User: What surface of the target does this minibinder cover? The target is a RusA family crossover junction endodeoxyribonuclease from Eubacteriales, and the binder has 66 residues.

Target sequence: MRIVLNGVPPSLNRFAGRLNGWEYRGEKERWTSAVQWLAKRELARLGRPAAPDFAHVAITYFFPDRRRRDPDNYGGKFLLDGLTKAGAIRDDSFAHIALTVRGDTDRKRPRTEIVVTEGDKK

Starting binder: QMSLKKLLKYLKKMIKYNKKMLKKAKKAEKKRKKEEGLPEDYIDDDVAEYYNRLESAQSMYEALSQ

In silico complex, binder last:
């Protein structure tokens, strides 16, 4: 299954030292819930398949510019939580997913692409 | 975990908030560019952040309200 959201979630380091609970909870809630509902809609379109025992999750961020961004601040925790709540994956542990995170640039259409495929734990 | 109806209401609030914050960030960026002589292609981090938050929230609202 494939989900596309315009924009990118905030870097984790924007919340470090900026423990404004309102902004953090706001970003967490909207990104997690939006992914959950978009994934639920896509699963319904696909005939409501059960979550696979193991999945490959590929996240690609298309940033609006080429400024430095470190992958460990873009691990996709909010996105993975949304997928779990939708039933697209069993959970986000190493037992149930392999995760790939990539960064790219698209100045015209910054976005987040999520691809979930059934996999084999190899 | 929010219902879809609650999420759409929350996204409206986020859009309103981020429009306000983007406006404030743009004023601060203009003032700083003038005072520090920053280049034309300088983009302030807060302006970029609130623009991204606003655009993504609007897109989420449109996608989920179909």
């Amino acid at each position: 299954m494939r989900i596309v959201l315009n924009g990118v979630p905030p870097s984790l380091n924007r919340f470090a030292g900026r423990l404004n609970g309102w902004e953090y909870r706001g970003e967490k809630e909207r990104w997690t819930s939006a992914v959950q509902w978009l994934a639920k809609r896509e699963l319904a379109r696909l005939g409501r398949p059960a979550a696979p025992d193991f999945a490959h999750v590929a996240i690609t961020y298309f940033f609006p510019d080429r400024r430095r961004r470190d992958p460990d601040n873009y691990g996709g925790k909010f996105l993975l939580d949304g997928l779990t709540k939708a039933g697209a994956i069993r959970d986000d542990s190493f037992a149930h997913i392999a995760l790939t995170v990539r960064g790219d640039t698209d100045r015209k259409r910054p976005r987040t692409e999520i691809v979930v495929t059934e996999g084999d734990k190899k | 975990q929010m219902s879809l109806k609650k999420l759409l209401k929350y996204l409206k609030k986020m859009i309103k908030y981020n429009k306000k914050m983007l406006k404030k960030a743009k004023k601060a960026e203009k003032k700083r560019k003038k005072e520090e002589g920053l280049p034309e292609d300088y983009i302030d981090d807060d302006v970029a952040e609130y623009y991204n938050r606003l655009e993504s929230a609007q897109s989420m609202y449109e996608a989920l309200s179909q």

Model: The binder's two helices lie over a helical stretch of the target that includes E23, R30, W31, A34 and W37. They also reach the target's strand at L5 and N6, and its R14 and R67. Every structure and binding effect discussed here is computed rather than measured. Each variant is compared with the parent sequence, meaning the best design so far.

User: Binder L4, in the first helix, rests against target W37. Does L to P at position 4 make the binder stick better?

Model: No, it makes predicted binding worse, and the swap is dropped. The variant has no reliable placement on the target. Proline lacks leucine's reach and restricts the backbone, so it may disturb the packing against W37.

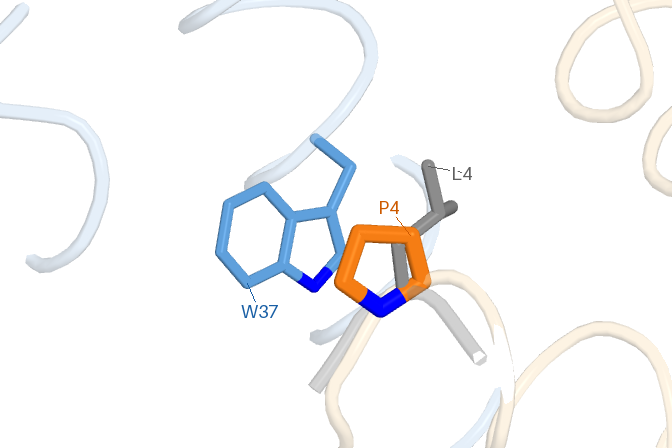
L to P at position 4 beside target W37, with the old side chain gray, the new one orange and the target residue blue. Here and below, any dashes link polar atoms that lie close in one sampled model; the text counts only contacts that most of the models share.

User: Binder L11 lies against target R30, and binder Y50 hydrogen bonds to target E23. Is L to S at position 11 with Y to P at position 50 an improvement on the parent sequence?

Model: No, it is predicted to be a large step backward, with no dependable bound structure. Proline probably disrupts the second helix, though serine also removes nonpolar surface, and the two effects cannot be separated.

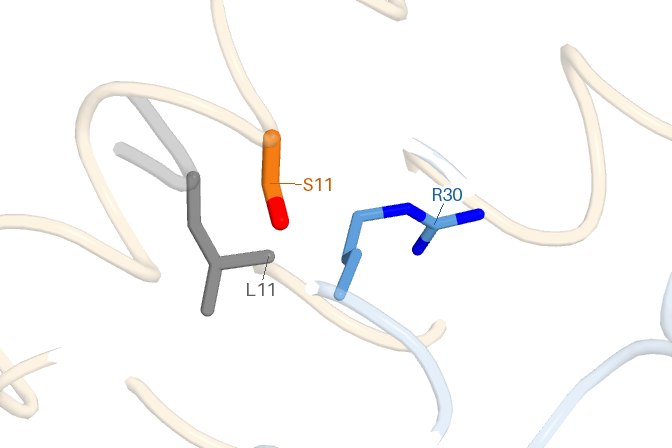
L to S at position 11, with target R30.

User: Binder A63 makes a backbone hydrogen bond to target R41. Would A to I at position 63 hurt?

Model: Yes, it is predicted to hurt badly, and where the binder sits becomes uncertain. A backbone bond gains nothing from a bigger side chain, and branched isoleucine may be too bulky for this spot.

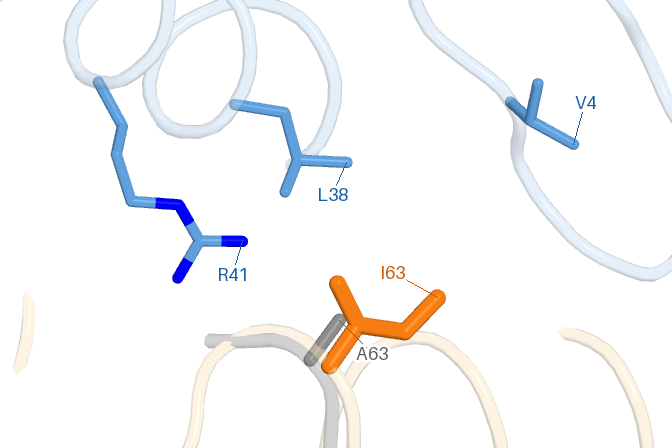
A to I at position 63, laid onto the earlier design's pose, with target V4, L38 and R41.

User: Next door, binder L64 touches target A34, W37 and L38. Does L to M at position 64 improve the hold?

Model: No, modelled binding gets worse. Methionine keeps only W37, and binder N52, R53 and S56 lose contacts with target V8, E27 and W31, respectively. Leucine's forked shape seems to seat the helix better than a flexible, unbranched chain.

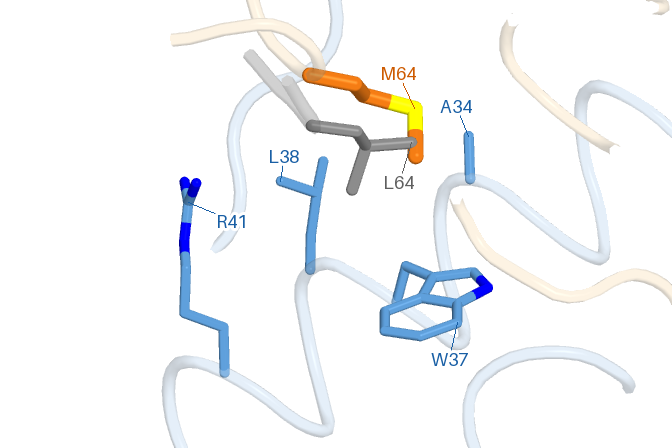
L to M at position 64, with target A34, W37, L38 and R41.

User: Binder L4 meets target W37, and binder L7 meets target S33. Is L to V at position 4 with L to I at position 7 an improvement?

Model: No, the prediction is a large step backward, without a trustworthy pose. Both new residues remain hydrophobic but branch next to the backbone, which may weaken the first helix or spoil its fit. Neither can be blamed alone.

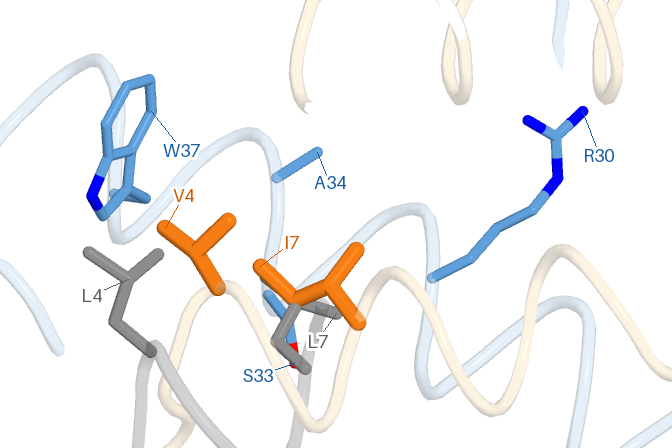
L to V at position 4 and L to I at position 7, with target R30, S33, A34 and W37.

User: Would L to K at position 4 with S to T at position 56 hurt? Binder L4 still contacts target W37, while binder S56 hydrogen bonds to target R30 and touches W31.

Model: Yes, it is expected to hurt greatly, and no clear docking emerges. Lysine brings charge to a nonpolar contact. Threonine keeps a hydroxyl but adds a methyl group that could crowd the interface. Either or both may be responsible.

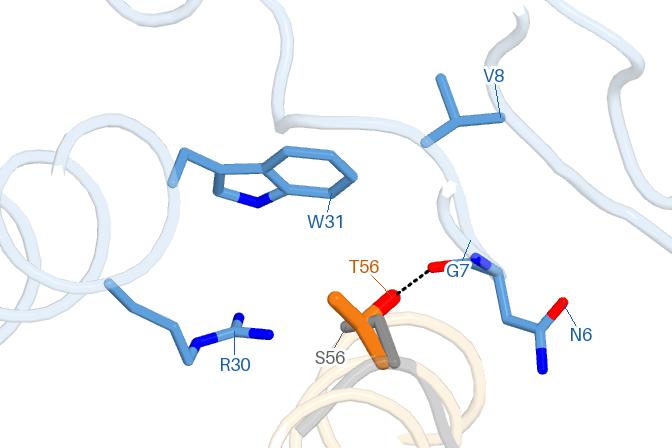
S to T at position 56, with target N6, G7, V8, R30 and W31.

User: Binder I43, in the loop between the helices, has no lasting target contact. Does I to T at position 43 strengthen binding?

Model: No, predicted binding stays roughly where it was, so the starting design remains the parent sequence. Threonine also has no steady partner, which probably explains the tolerance. Elsewhere, binder Q1 picks up target K85 without evident benefit.

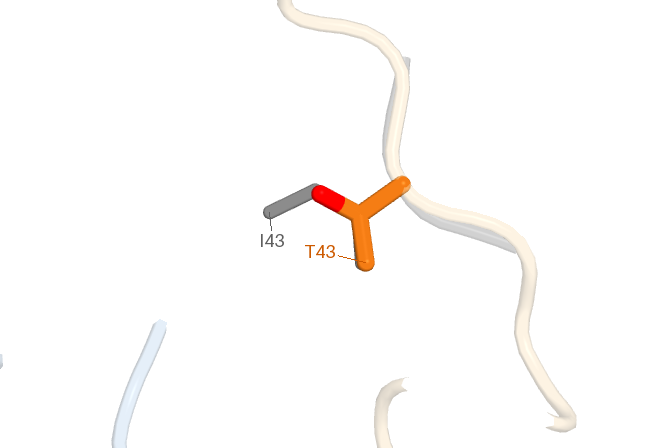
I to T at position 43, with no target residue near enough to draw.

User: Binder E49, in the second helix, lies against target R14 and forms a salt bridge with it. Is E to M at position 49 an improvement?

Model: Yes, a large predicted improvement, and this variant becomes the parent sequence. M49 settles against the target loop at R18 and L19. Methionine likely suits the leucine and the nonpolar stem of the arginine, which may be worth more than a salt bridge competing with water. The first helix and its leading loop adjust too: binder M2 and L7 gain target R30, and M2 bonds through its backbone to target S33. Binder L11 loosens from R30, and binder Y17 leaves target W22 and E23.

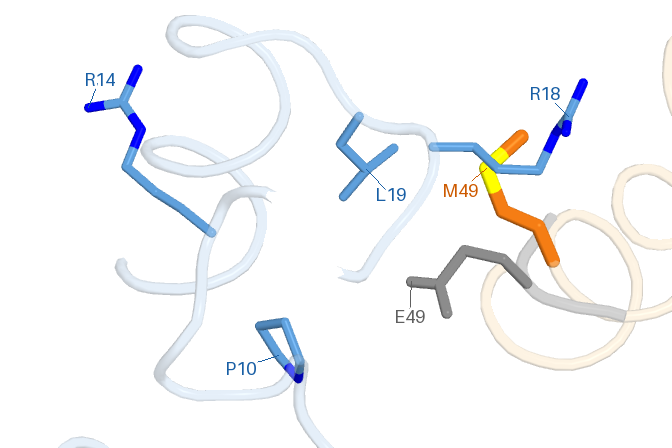
E to M at position 49, with target P10, R14, R18 and L19.

User: Binder Y10 now leans on target R30, and binder N52 hydrogen bonds to the backbone of target V8. Would Y to L at position 10 with N to L at position 52 hurt?

Model: Yes, it is predicted to hurt a great deal. The binder shifts, leaving L10 without a steady partner and L52 against R30, while binder M2 and L7 lose contacts. Leucine's side chain cannot hydrogen bond, so an anchor at V8 may be lost, though removing the tyrosine could matter too.

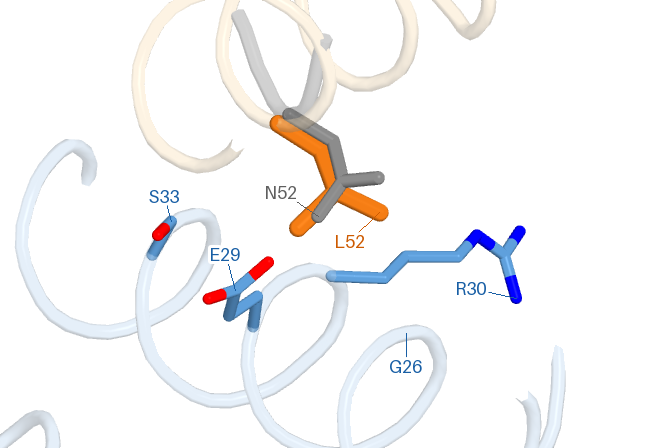
N to L at position 52, with the old binder laid onto the new pose, beside target G26, E29, R30 and S33.

User: Binder Q1 touches and hydrogen bonds to target K85. Binder R53 lies on target L19 and E27, forming a salt bridge with the latter. Does Q to N at position 1 with R to M at position 53 help?

Model: No, it makes computed binding far worse. N1 only grazes target Q36 and K85. M53 still reaches L19 and E27 but cannot pair with the charge, and contacts along the first helix rearrange. The missing salt bridge is a plausible cause, although it is not isolated here.

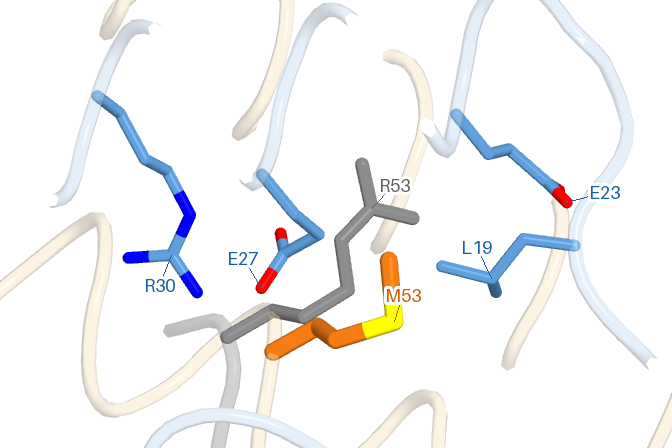
R to M at position 53, with target L19, E23, E27 and R30.

User: Binder Y10 contacts target R30, and binder M60 nestles among target L5, R30, W31 and A34. Is Y to R at position 10 with M to R at position 60 an improvement?

Model: No, it is a large predicted setback, and the binder cannot be placed reliably. R60 would put charge into a mostly nonpolar pocket, and both arginines could be repelled by target R30.

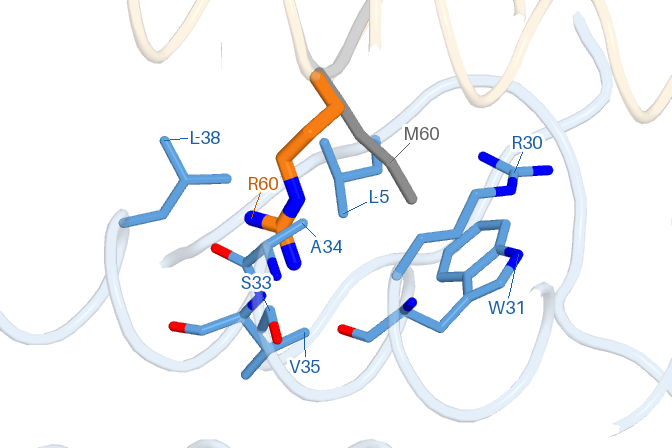
M to R at position 60, laid onto the earlier design's pose, with target residues including L5, R30, W31 and A34.

User: Would L to W at position 4 with R to H at position 53 hurt? The leucine sits on target W37, and the arginine spans target L19 and E27.

Model: Yes, predicted binding suffers greatly. W4 keeps the W37 contact, but H53 merely brushes L19 and has no salt bridge to E27. Contacts with target R18, R67 and A34 also drop away. Histidine is shorter and mostly neutral, so it probably replaces arginine poorly, though tryptophan's bulk may contribute.

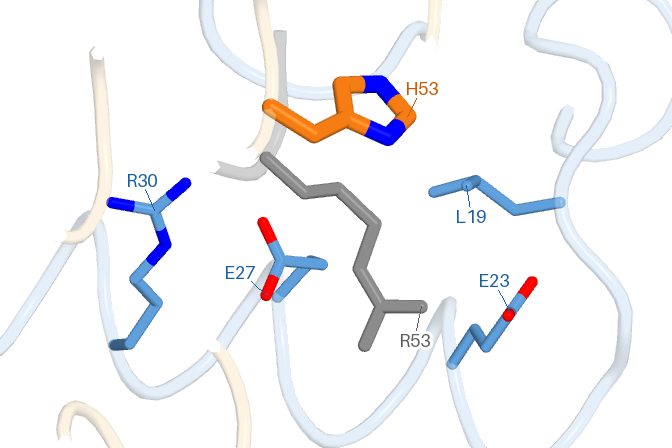
R to H at position 53, with target L19, E23, E27 and R30.

User: Binder L11 now only skims target R30, and binder E55 hardly reaches target N6. Does L to N at position 11 with E to I at position 55 make the binder stick better?

Model: Yes, it improves predicted binding, and both swaps join M49 in the parent sequence. N11 lies against R30 and hydrogen bonds to it, while I55 covers target N6, G7 and P110. Binder D45 loses its salt bridge to target R18. An amide suits arginine's polar tip and isoleucine suits proline's nonpolar ring, so either swap could supply the gain.

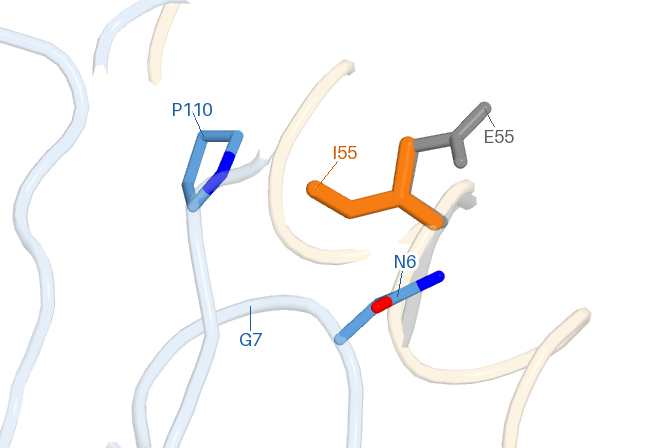
E to I at position 55, with target N6, G7 and P110.

User: Binder Y51 lightly touches target P110, and binder I55 covers N6, G7 and P110. Is Y to R at position 51 with I to T at position 55 an improvement?

Model: No, the prediction is roughly equal, and neither swap is kept. R51 has no stable partner, T55 retains only N6, and binder I43 gains target D65. This suggests that isoleucine's broader contact is not essential, unless the other changes compensate.

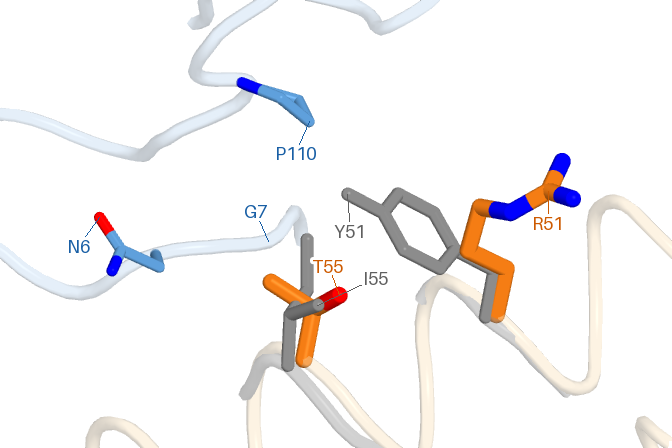
Y to R at position 51 and I to T at position 55, with target N6, G7 and P110.

User: Binder M2 touches target E29 and R30, and its backbone bonds to S33 and W37. Binder L7 contacts target R30, S33 and A34. Would M to V at position 2 with L to S at position 7 hurt?

Model: Yes, it is predicted to hurt. V2 touches S33 and keeps the W37 bond, while S7 only hydrogen bonds to S33. Binder Q1 loses contacts with target E29 and K85. The smaller side chains probably give up too much packing, despite gains elsewhere at target R18 and L38.

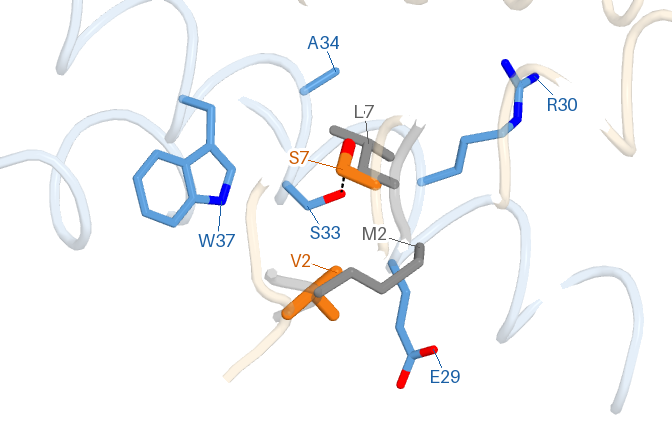
M to V at position 2 and L to S at position 7, with target E29, R30, S33, A34 and W37.

User: Binder M14 rests on target R30, and binder D46 forms a salt bridge with target R18. Does M to W at position 14 with D to E at position 46 tighten binding?

Model: No, modelled binding is far worse. W14 reaches target E23, E27 and R30 and hydrogen bonds to E27, but E46 scarcely meets R18. Binder D45, M49 and R53 lose packing against target R18, L19 and E27, respectively. The larger ring or the longer acid may unseat the second helix, outweighing the new contacts.

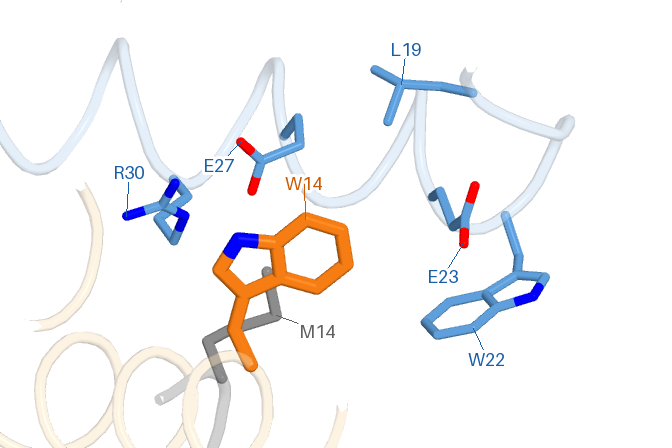
M to W at position 14, with target L19, W22, E23, E27 and R30.

User: Binder M60 occupies the pocket formed by target L5, R30, W31 and A34. Is M to F at position 60 an improvement?

Model: No, it is predicted to be a large step backward. F60 touches the same residues, so the contacts do not explain the loss. Perhaps a rigid ring fits less comfortably than flexible methionine.

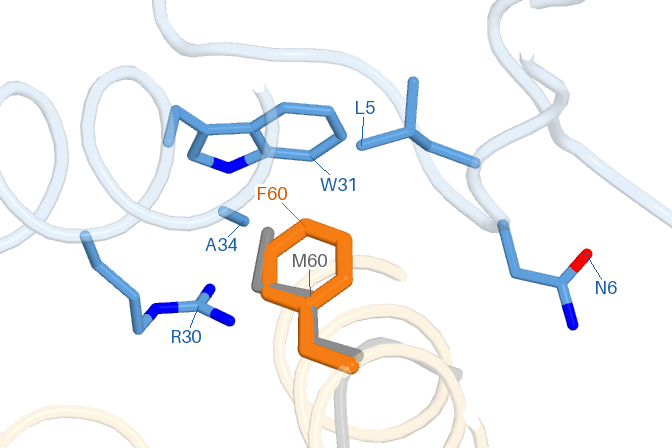
M to F at position 60, with target L5, N6, R30, W31 and A34.

User: Would M to R at position 2 with M to T at position 14 hurt? Both binder methionines touch target R30, and M2 also engages target E29, S33 and W37.

Model: Yes, it is expected to hurt severely. R2 holds no steady contact, T14 just grazes target E27 and R30, and binder Q1 loses contacts with target E29 and K85. Repulsion from R30 may displace the new arginine, while threonine may be too short to pack well.

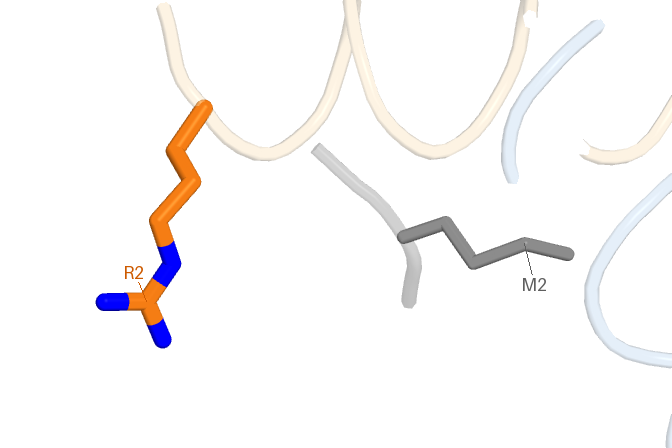
M to R at position 2, with the old binder laid onto the new pose and no target residue near enough to draw.

User: Which design comes out best overall?

Model: The one carrying E to M at position 49, L to N at position 11 and E to I at position 55. It is predicted to bind far better than the start, with a confidently modelled interface.

Final binder: QMSLKKLLKYNKKMIKYNKKMLKKAKKAEKKRKKEEGLPEDYIDDDVAMYYNRLISAQSMYEALSQ

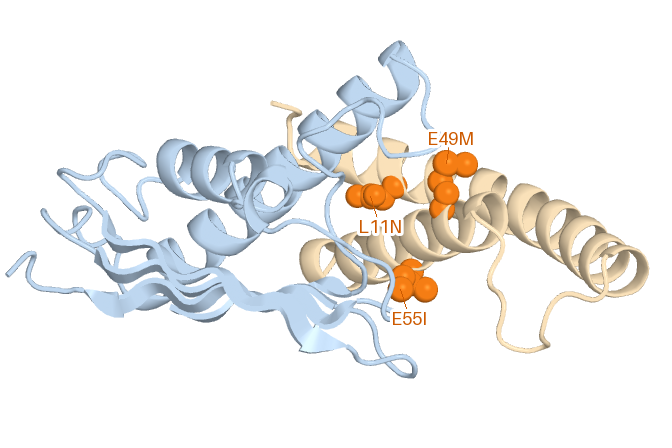
The whole final complex, with the target pale blue, the binder pale orange and the side chains that differ from the start as orange spheres.

User: What does this target want from a binder?

Model: The predictions favor nonpolar side chains of particular shapes on the second helix. Single swaps give the clearest evidence: methionine at 49 against target R18 and L19, methionine at 60 in the pocket by target W31, a small alanine at 63, and leucine at 64 against target W37 and L38.

Paired swaps suggest, less directly, keeping binder R53 for target E27, D46 for target R18, N52 for the backbone of target V8, and a small serine at 56. They also favor binder M2, L4, L7, Y10 and M14 along the target helix, with asparagine at 11 bonding to target R30. Position 55 appears to accept isoleucine or threonine, and positions 43 and 51 look tolerant.

The predictions argue against proline in the helices, a charge or an aromatic ring at 60, extra bulk at 63, and shortening the side chains at 2 and 7 together. Keeping or adding contacts is not enough if the new side chain fits poorly or unsettles its neighbors.